The target is the transcriptional regulator MraZ from Actinomycetaceae: MFMGSYSPRLDDKGRLILPAKFREELSDGLVLTRGQERCLYAFPMREFERMYAQLQAAPISQKRARDYMRVMLSGADQQTPDKQGRITIAPPLRAYASLSRELAVNGVGSRLEIWDAATWDAYLAEQESVFASTAEEIIPGFF

The starting design is a 65-residue minibinder: DAAEAFALELMRSYLEQSRKARREARRGNRRRARKAAREASASLNLLQMLFSPEDIVRVYREVTQ

Backbone model:
Amino acid sequence: MFMGSYSPRLDDKGRLILPAKFREELSDGLVLTRGQERCLYAFPMREFERMYAQLQAAPISQKRARDYMRVMLSGADQQTPDKQGRITIAPPLRAYASLSRELAVNGVGSRLEIWDAATWDAYLAEQESVFASTAEEIIPGFF
Amino acid sequence: DAAEAFALELMRSYLEQSRKARREARRGNRRRARKAAREASASLNLLQMLFSPEDIVRVYREVTQ
């Protein structure tokens, strides 16, 4: 389970050092994908596999699932952090999320999100005005 | 777009299967109730794995409107 926010920097080669607290759960591999809101998702390999199990179990349109998955997996990258906990973000994914040198890395339950720091700050400031209206209050048991 | 269509589909599935699970449980149809509950849980898990709480609330309102 991932929680917390961290502000790493991207180096000249497009690499970042993962926060130490996340390295153990990602040590067996991760999948870096496009996320929503112009961020990137990093899933531990086991969570990525669990997603496919849920896709098989949910009573949903296979076309809609395929359409979504094709977009999300466009440019997806499977990797294992190096011994210093570094991962590489390839240029297409950096462009997708408009990443500059300063990043925000956020734990969001089953995944990490990687944002441009300025984009994250703007998003968070806007969302604080609506944070009290949680999905749990509207959708019982959702959270 | 593909993300919005998928989120709406997951939300409809979640709500439909949740209602079915409750209905079948009231009727004593335990096997059908558990199956519907598992299907609802799968749709809910996908929503939580792939979308923000803000997007989830938005699509909930759209589906129930």
């Amino acid at each position: 389970m991932f929680m917390g926010s961290y502000s790493p920097r991207l180096d000249d080669k497009g690499r970042l050092i993962l926060p130490a607290k996340f390295r153990e759960e990602l040590s067996d591999g991760l999948v870096l994908t496009r996320g929503q809101e112009r961020c990137l998702y990093a899933f531990p390999m086991r969570e990525f596999e669990r997603m496919y199990a849920q896709l098989q179990a949910a009573p949903i349109s296979q076309k809609r699932a395929r359409d979504y998955m094709r977009v999300m997996l466009s440019g997806a990258d499977q990797q294992t952090p190096d011994k210093q906990g570094r991962i590489t973000i390839a240029p297409p994914l950096r462009a997708y999320a408009s990443l500059s040198r300063e990043l925000a890395v956020n734990g969001v339950g089953s995944r990490l999100e990687i944002w441009d720091a300025a984009t994250w700050d703007a998003y968070l400031a806007e969302q604080e005005s609506v944070f009290a209206s949680t999905a749990e209050e509207i959708i019982p048991g959702f959270f | 777009d593909a993300a919005e269509a998928f989120a709406l589909e997951l939300m409809r599935s979640y709500l439909e299967q949740s209602r079915k699970a409750r209905r079948e449980a009231r009727r004593g149809n335990r096997r059908r109730a558990r199956k519907a509950a598992r299907e609802a849980s799968a749709s809910l898990n996908l929503l939580q794995m792939l979308f923000s709480p803000e997007d989830i609330v938005r699509v909930y309102r759209e589906v129930t409107q």

The binder's first helix lies against the target's Pro59–Ser61 loop and the helix carrying Arg64 and Tyr68. Its second helix runs past target Gln54 and Met51 to the strand residues Tyr41 and Arg111, and its third reaches target Gln127 and Ile139. All structures here are computed rather than measured, so every effect on binding is a prediction. Each variant mutates the current lead, initially the starting design.

S41Y+M49K+E54Q replaces binder Ser41, which grazes target Gln54; Met49, which rests on target Met51; and Glu54, which hydrogen-bonds to target Gln127. The variant is predicted to bind far worse. No reliable pose emerges, though placing lysine's charge against a methionine is one plausible cost.

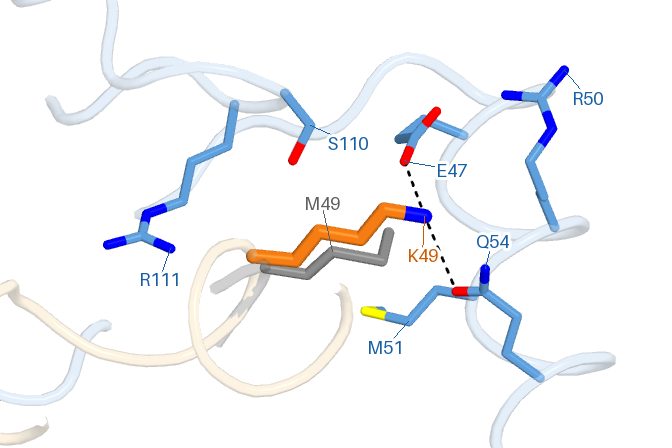
M49K near target Glu47, Arg50, Met51 and Arg111, with the old side chain gray, the new one orange and target residues blue. The close-ups each come from a single predicted structure, whose polar contacts are dashed; the text follows the consensus of the predictions, so the two can differ.

F6Y+Y60I changes two binder aromatics: Phe6, nestled among target Ile60, Arg64, Ala65 and Tyr68, and Tyr60, which lies on target Ile139. The result is a much poorer predicted binder that cannot be placed confidently. Either a buried hydroxyl at position 6 or the lost ring at 60 could be responsible.

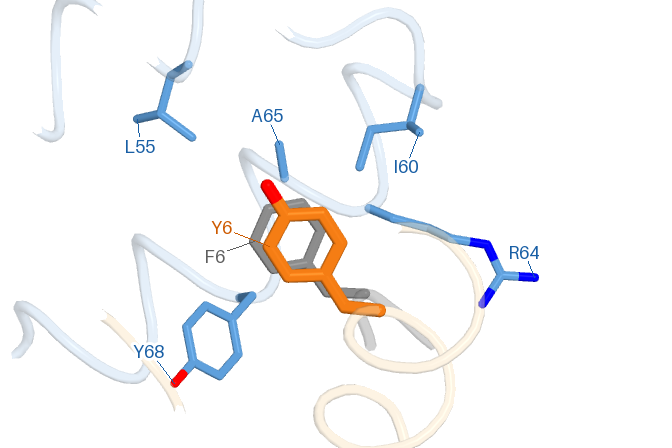
F6Y among target Leu55, Ile60, Arg64, Ala65 and Tyr68.

A3L+F6L+P53V alters binder Phe6 together with Ala3, which touches target Tyr68, and Pro53, which has no steady partner. By the model, it is far less likely to bind. Its pose is uncertain, but leucine may be too large at position 3 or too small at 6.

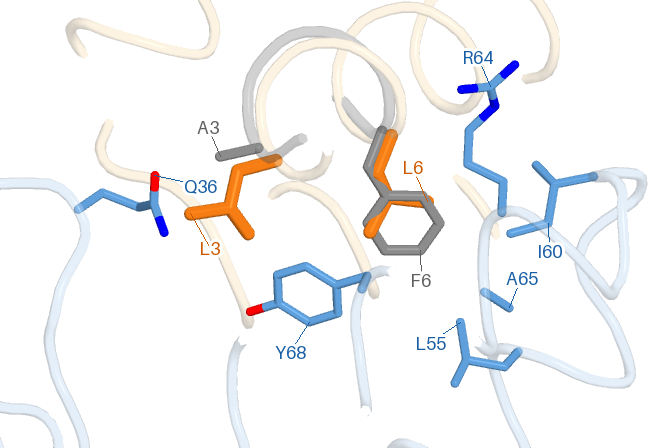
F6L and A3L near target Ile60, Arg64 and Tyr68.

F6W+Y60A enlarges the binder ring beside target Tyr68 and removes the one on target Ile139. Predicted binding is far worse, with no dependable pose. Tryptophan may overfill its pocket, and alanine offers little surface in place of tyrosine.

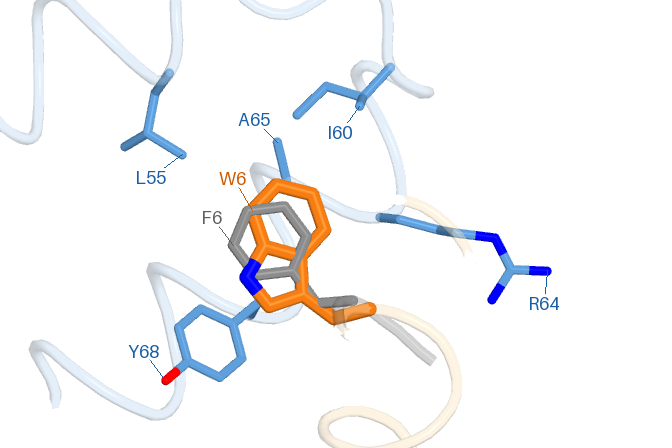
F6W among target Leu55, Ile60, Ala65 and Tyr68.

F6Y+Q17E+L50F changes binder Phe6, Gln17 on target Pro59, and Leu50, which sits against target Met51, Tyr68 and Met72. This is a far poorer predicted binder. There are no trustworthy contacts to inspect, so crowding at position 6 or 50 is only a guess.

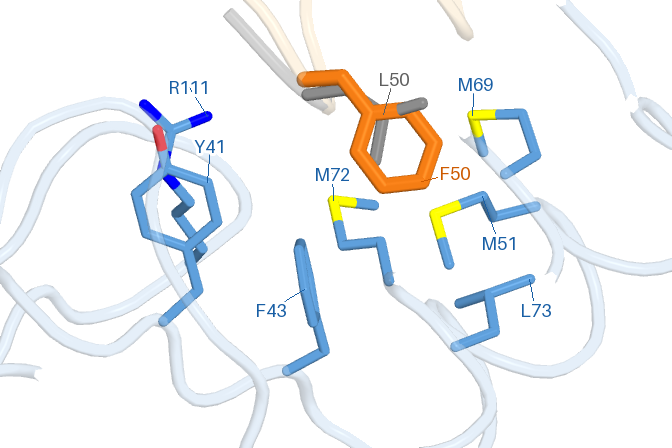
L50F near target Tyr41, Phe43, Met51 and Met72.

E9M+S13Y+L46M replaces binder Glu9, which pairs with target Arg64 and hydrogen-bonds to the target's Ser61 backbone. Binder Ser13 skims target Pro59 and Ile60, while Leu46 leans on target Gln54 and Leu55. The variant is predicted to bind much worse and finds no clear pose. Methionine can make neither of the glutamate's polar interactions, which may contribute.

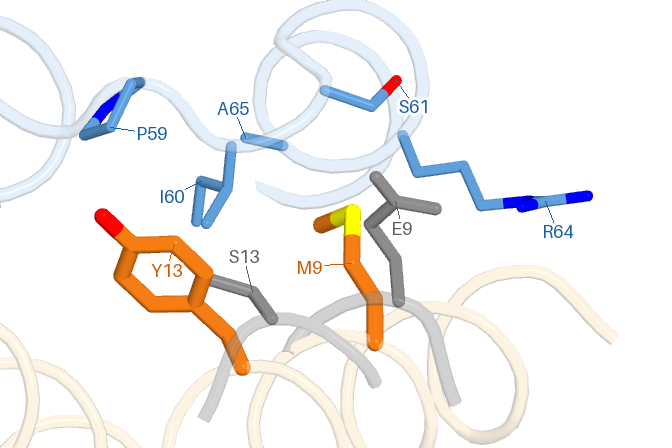
E9M and S13Y beside target Pro59, Ile60, Ser61 and Arg64.

A3N+A5G+E39D affects binder Ala3 on target Tyr68, Ala5 at the edge of target Arg64, and Glu39 on target Pro59. The model rates it far less likely to bind and gives no firm placement. Glycine may weaken the first helix, and asparagine may fit badly where alanine sat.

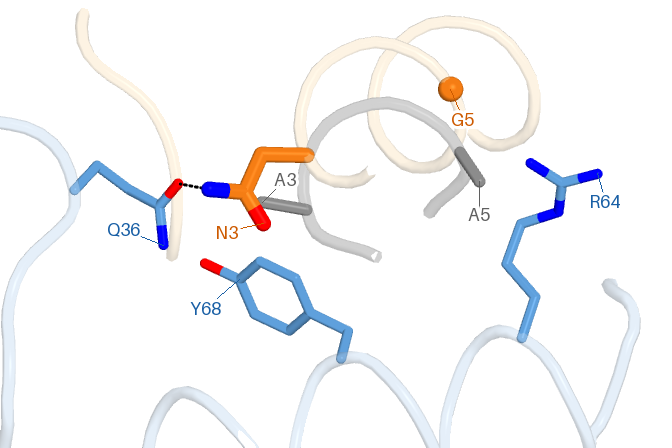
A3N and A5G near target Gln36, Arg64 and Tyr68.

Q48G+F51H+P53W spans the turn between the second and third helices. Binder Gln48 touches target Phe142 and makes a backbone hydrogen bond to target Arg111, Phe51 lies against target Gln36 and Tyr68, and Pro53 has no lasting contact. The variant is a poorer predicted binder. His51 hydrogen-bonds to target Gln36, but Gly48 only brushes target Arg111 and Trp53 finds no partner, so the losses probably outweigh the new bond.

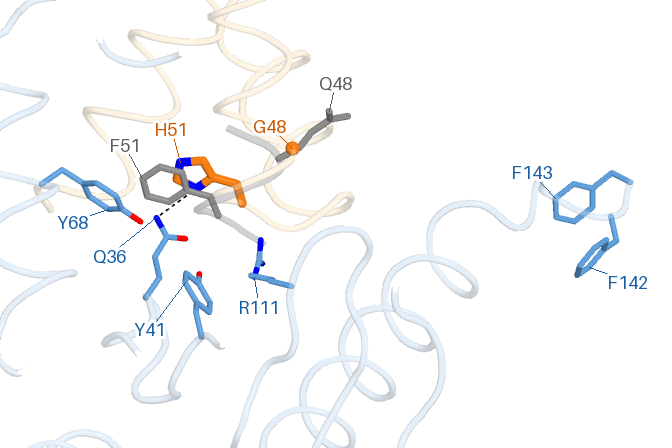
F51H and Q48G near target Gln36, Tyr68, Arg111 and Phe142.

F6M+F51L+I56L exchanges both binder phenylalanines that touch target Tyr68, plus Ile56, which lightly meets target Ile139 and Phe142. It is predicted to bind far worse. The pose is unresolved, perhaps because flexible aliphatic chains replace the two flat rings poorly.

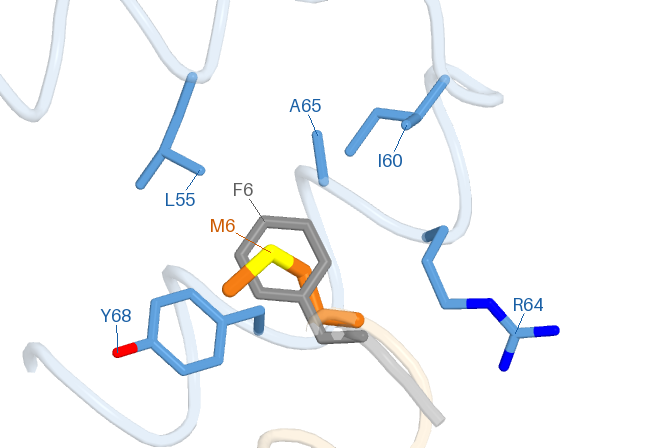
F6M among target Leu55, Ile60, Arg64 and Tyr68.

A5E+L50N+E54A changes binder Ala5 near target Arg64, Leu50 against target Met51, Tyr68 and Met72, and Glu54, bonded to target Gln127. This is a better predicted binder and becomes the current lead. Glu5 forms a salt bridge with target Arg64, while Asn50 keeps the backbone bond to target Tyr41 and adds a hydrogen bond to target Tyr68. Together these may repay the bond that Ala54 gives up.

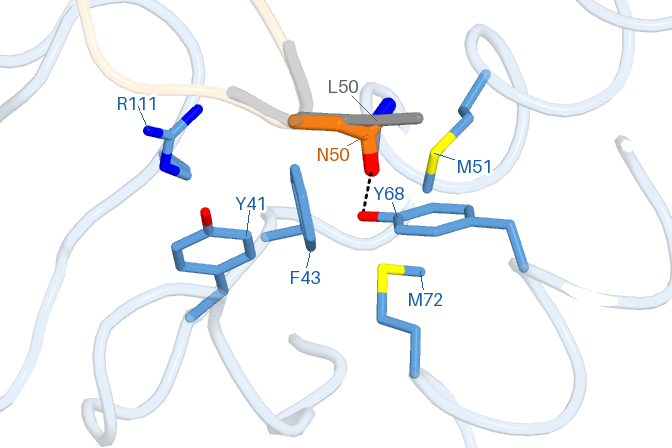
L50N near target Tyr41, Met51, Tyr68 and Met72.

E39L+A42Y+D55H replaces binder Glu39 on target Pro59, Ala42 on target Ala57 and Ala58, and Asp55 near the like-charged target Glu37. Predicted binding is worse. Tyr42 adds contact with target Gln54, and binder Leu46 and Met49 gain packing, but binder Phe6 leaves target Ile60 and binder Tyr14 loses its bond to the target's Pro140 backbone. The added bulk may shift the binder at the first helix's expense.

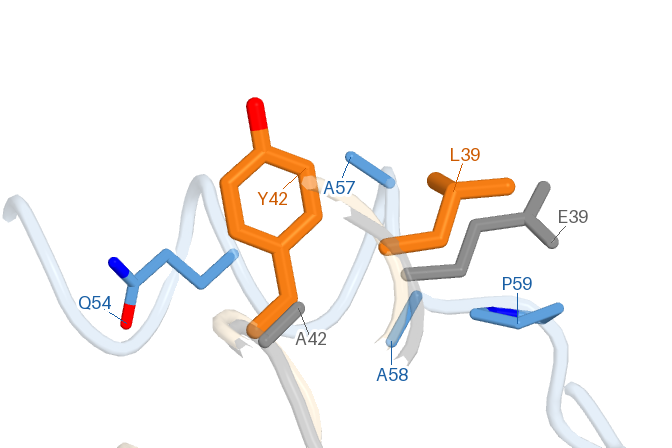
A42Y and E39L beside target Gln54, Ala57, Ala58 and Pro59.

L46V+D55N+V57F involves binder Leu46 on target Gln54 and Leu55, Asp55 near target Glu37, and Val57 on target Ala135. It is a much poorer predicted binder. Val46 keeps the same partners, Asn55 hydrogen-bonds to target Glu37, and Phe57 reaches target Ile139 and Phe142, so the contacts do not explain the drop.

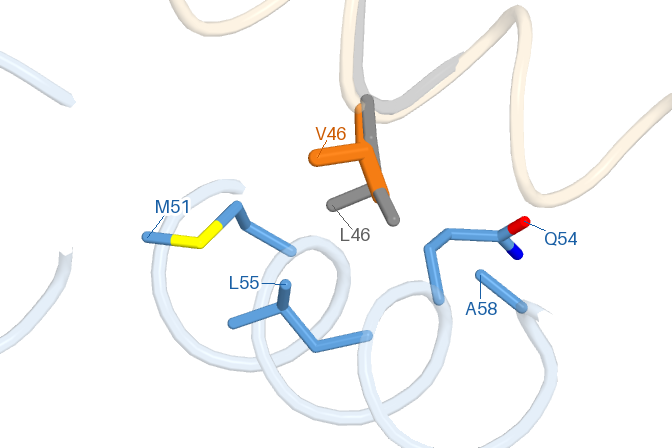
L46V near target Met51, Gln54 and Leu55.

N29R+L44F+S52H changes binder Asn29, a loop residue without a target partner; Leu44, on target Phe142; and Ser52, hydrogen-bonded to target Tyr123. The variant is predicted to bind better, and all three mutations carry forward. His52 bonds to target Glu113 and fits against target Gln36, Glu37 and Trp115, a plausible source of the gain, though it is not tested alone. Phe44 stays on target Phe142 as binder Gln48 and Ile56 leave it, and Arg29 remains unengaged.

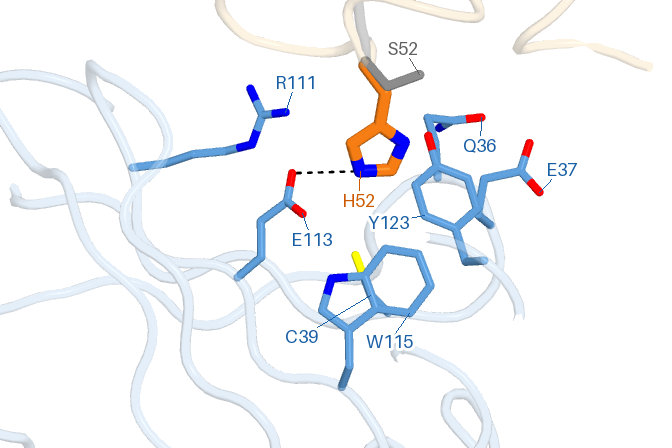
S52H among target Gln36, Glu37, Glu113, Trp115 and Tyr123.

Y14H+L46I+A54S alters binder Tyr14, bonded to the target's Pro140 backbone; Leu46, on target Gln54 and Leu55; and Ala54, grazing target Gln127. By the model, it is much less likely to bind. His14 has no steady contact, and binder His52 slips off target Gln36 and Glu37, while Ile46 keeps its partners and Ser54 stays peripheral. Histidine may be too short to hold the target's tail.

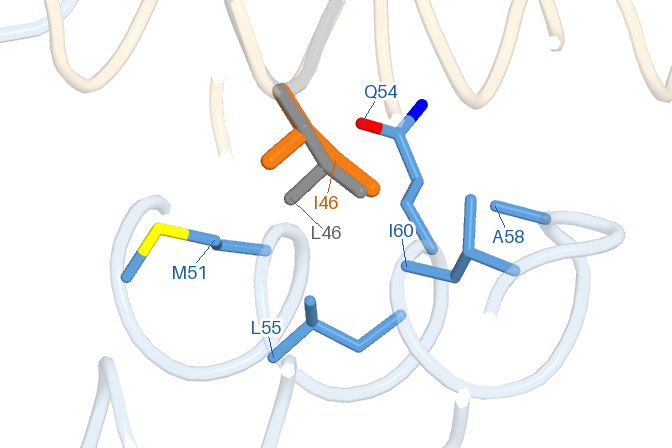
L46I near target Gln54, Leu55, Ala58 and Ile60.

S13W+F44I+V57S replaces binder Ser13, close to target Pro59 and Ile60; Phe44, on target Phe142; and Val57, now just reaching target Ile139. Predicted binding is far worse, and no convincing pose remains. Tryptophan may crowd the target loop, or the smaller side chains may release the tail.

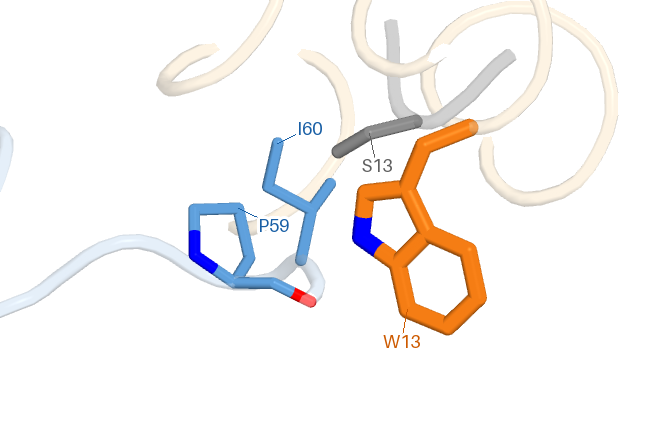
S13W beside target Pro59 and Ile60.

A2G+E5R+R61H changes binder Ala2 on target Asp67, Glu5 paired with target Arg64, and Arg61, which has no stable partner here. The result is a far poorer predicted binder. His61 gains a hydrogen bond to target Glu137, but Gly2 loses contact, Arg5 faces the positive target Arg64, and binder His52 trades packing on target Gln36 and Glu37 for a bond to target Tyr123. Charge repulsion and a looser helix start are likely costs.

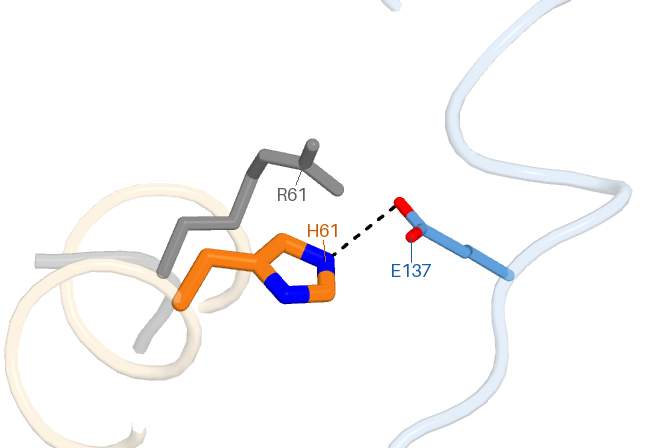
R61H beside target Glu137.

A2I+S41E substitutes binder Ala2, on target Asp67, and Ser41, at the fringe of target Gln54. The model finds it more likely to bind, and it becomes the current lead. Ile2 covers target Tyr68 as well as Asp67, and binder Glu5 settles against target Arg64. Glu41 stays marginal, which suggests, without isolating it, that the extra hydrophobic surface at position 2 helps.

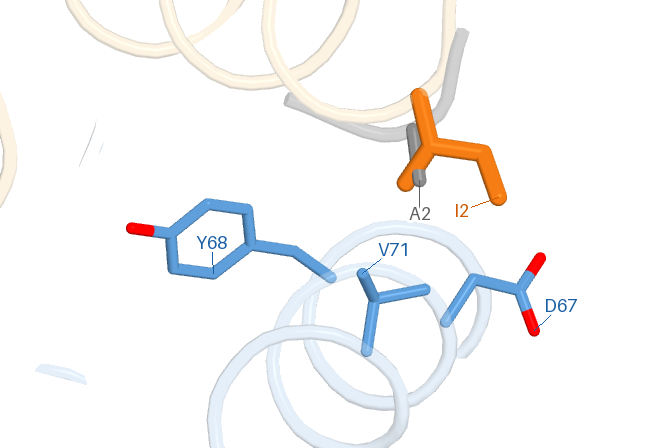
A2I near target Asp67, Tyr68 and Val71.

F6L+L46I+N50K replaces binder Phe6, now among target Leu55, Arg64, Ala65 and Tyr68; Leu46, on target Gln54 and Leu55; and Asn50, bonded to target Tyr41 and Tyr68. It is predicted to bind far worse, with no reliable placement. Losing the ring and burying a lysine are both plausible causes.

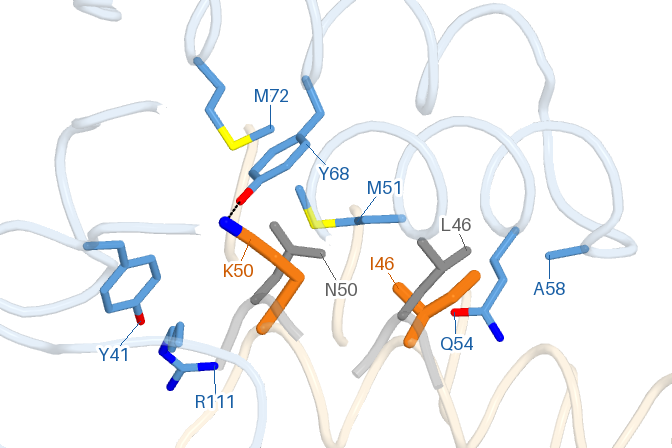
N50K and L46I near target Tyr41, Met51, Gln54 and Tyr68.

The best design overall carries A2I+A5E+N29R+S41E+L44F+L50N+S52H+E54A and is a far better predicted binder than the start, with a confidently modeled interface: DIAEEFALELMRSYLEQSRKARREARRGRRRRARKAAREAEASFNLLQMNFHPADIVRVYREVTQ

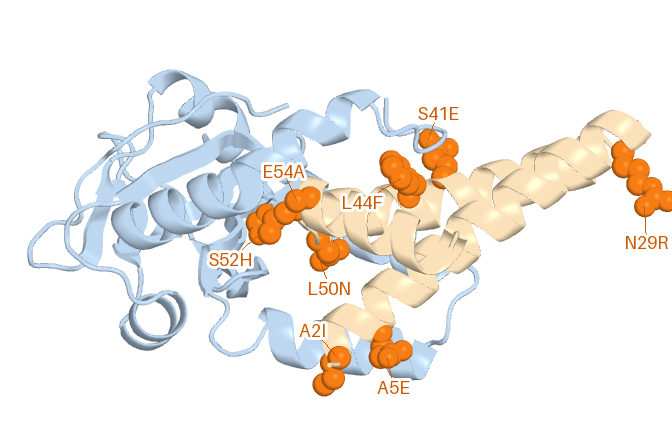
The final complex, with the target pale blue, the binder pale orange and side chains that differ from the start as orange spheres.

The predictions favor a binder that surrounds target Tyr68 and complements target Arg64, although mutations always come in groups, so individual preferences are inferred. On the first helix, that means a sizable hydrophobe at 2, alanine at 3, glutamates at 5 and 9, and phenylalanine at 6. Further along, they favor leucine at 46, methionine at 49, a compact neutral hydrogen-bonding residue at 50 and phenylalanine at 51, with the backbone of 48–50 bonding to target Arg111 and Tyr41. Histidine at 52 suits target Glu113 and Trp115, while binder Tyr14, Phe44 and Tyr60 hold the target's Ile138–Phe142 tail.

The predictions argue against replacing binder Phe6 or Leu46, since every variant that does so fares far worse, even with similar side chains. They also suggest avoiding positive charge at 5, 49 or 50, large aromatics at 13 or 42, and glycine in the contacting helices.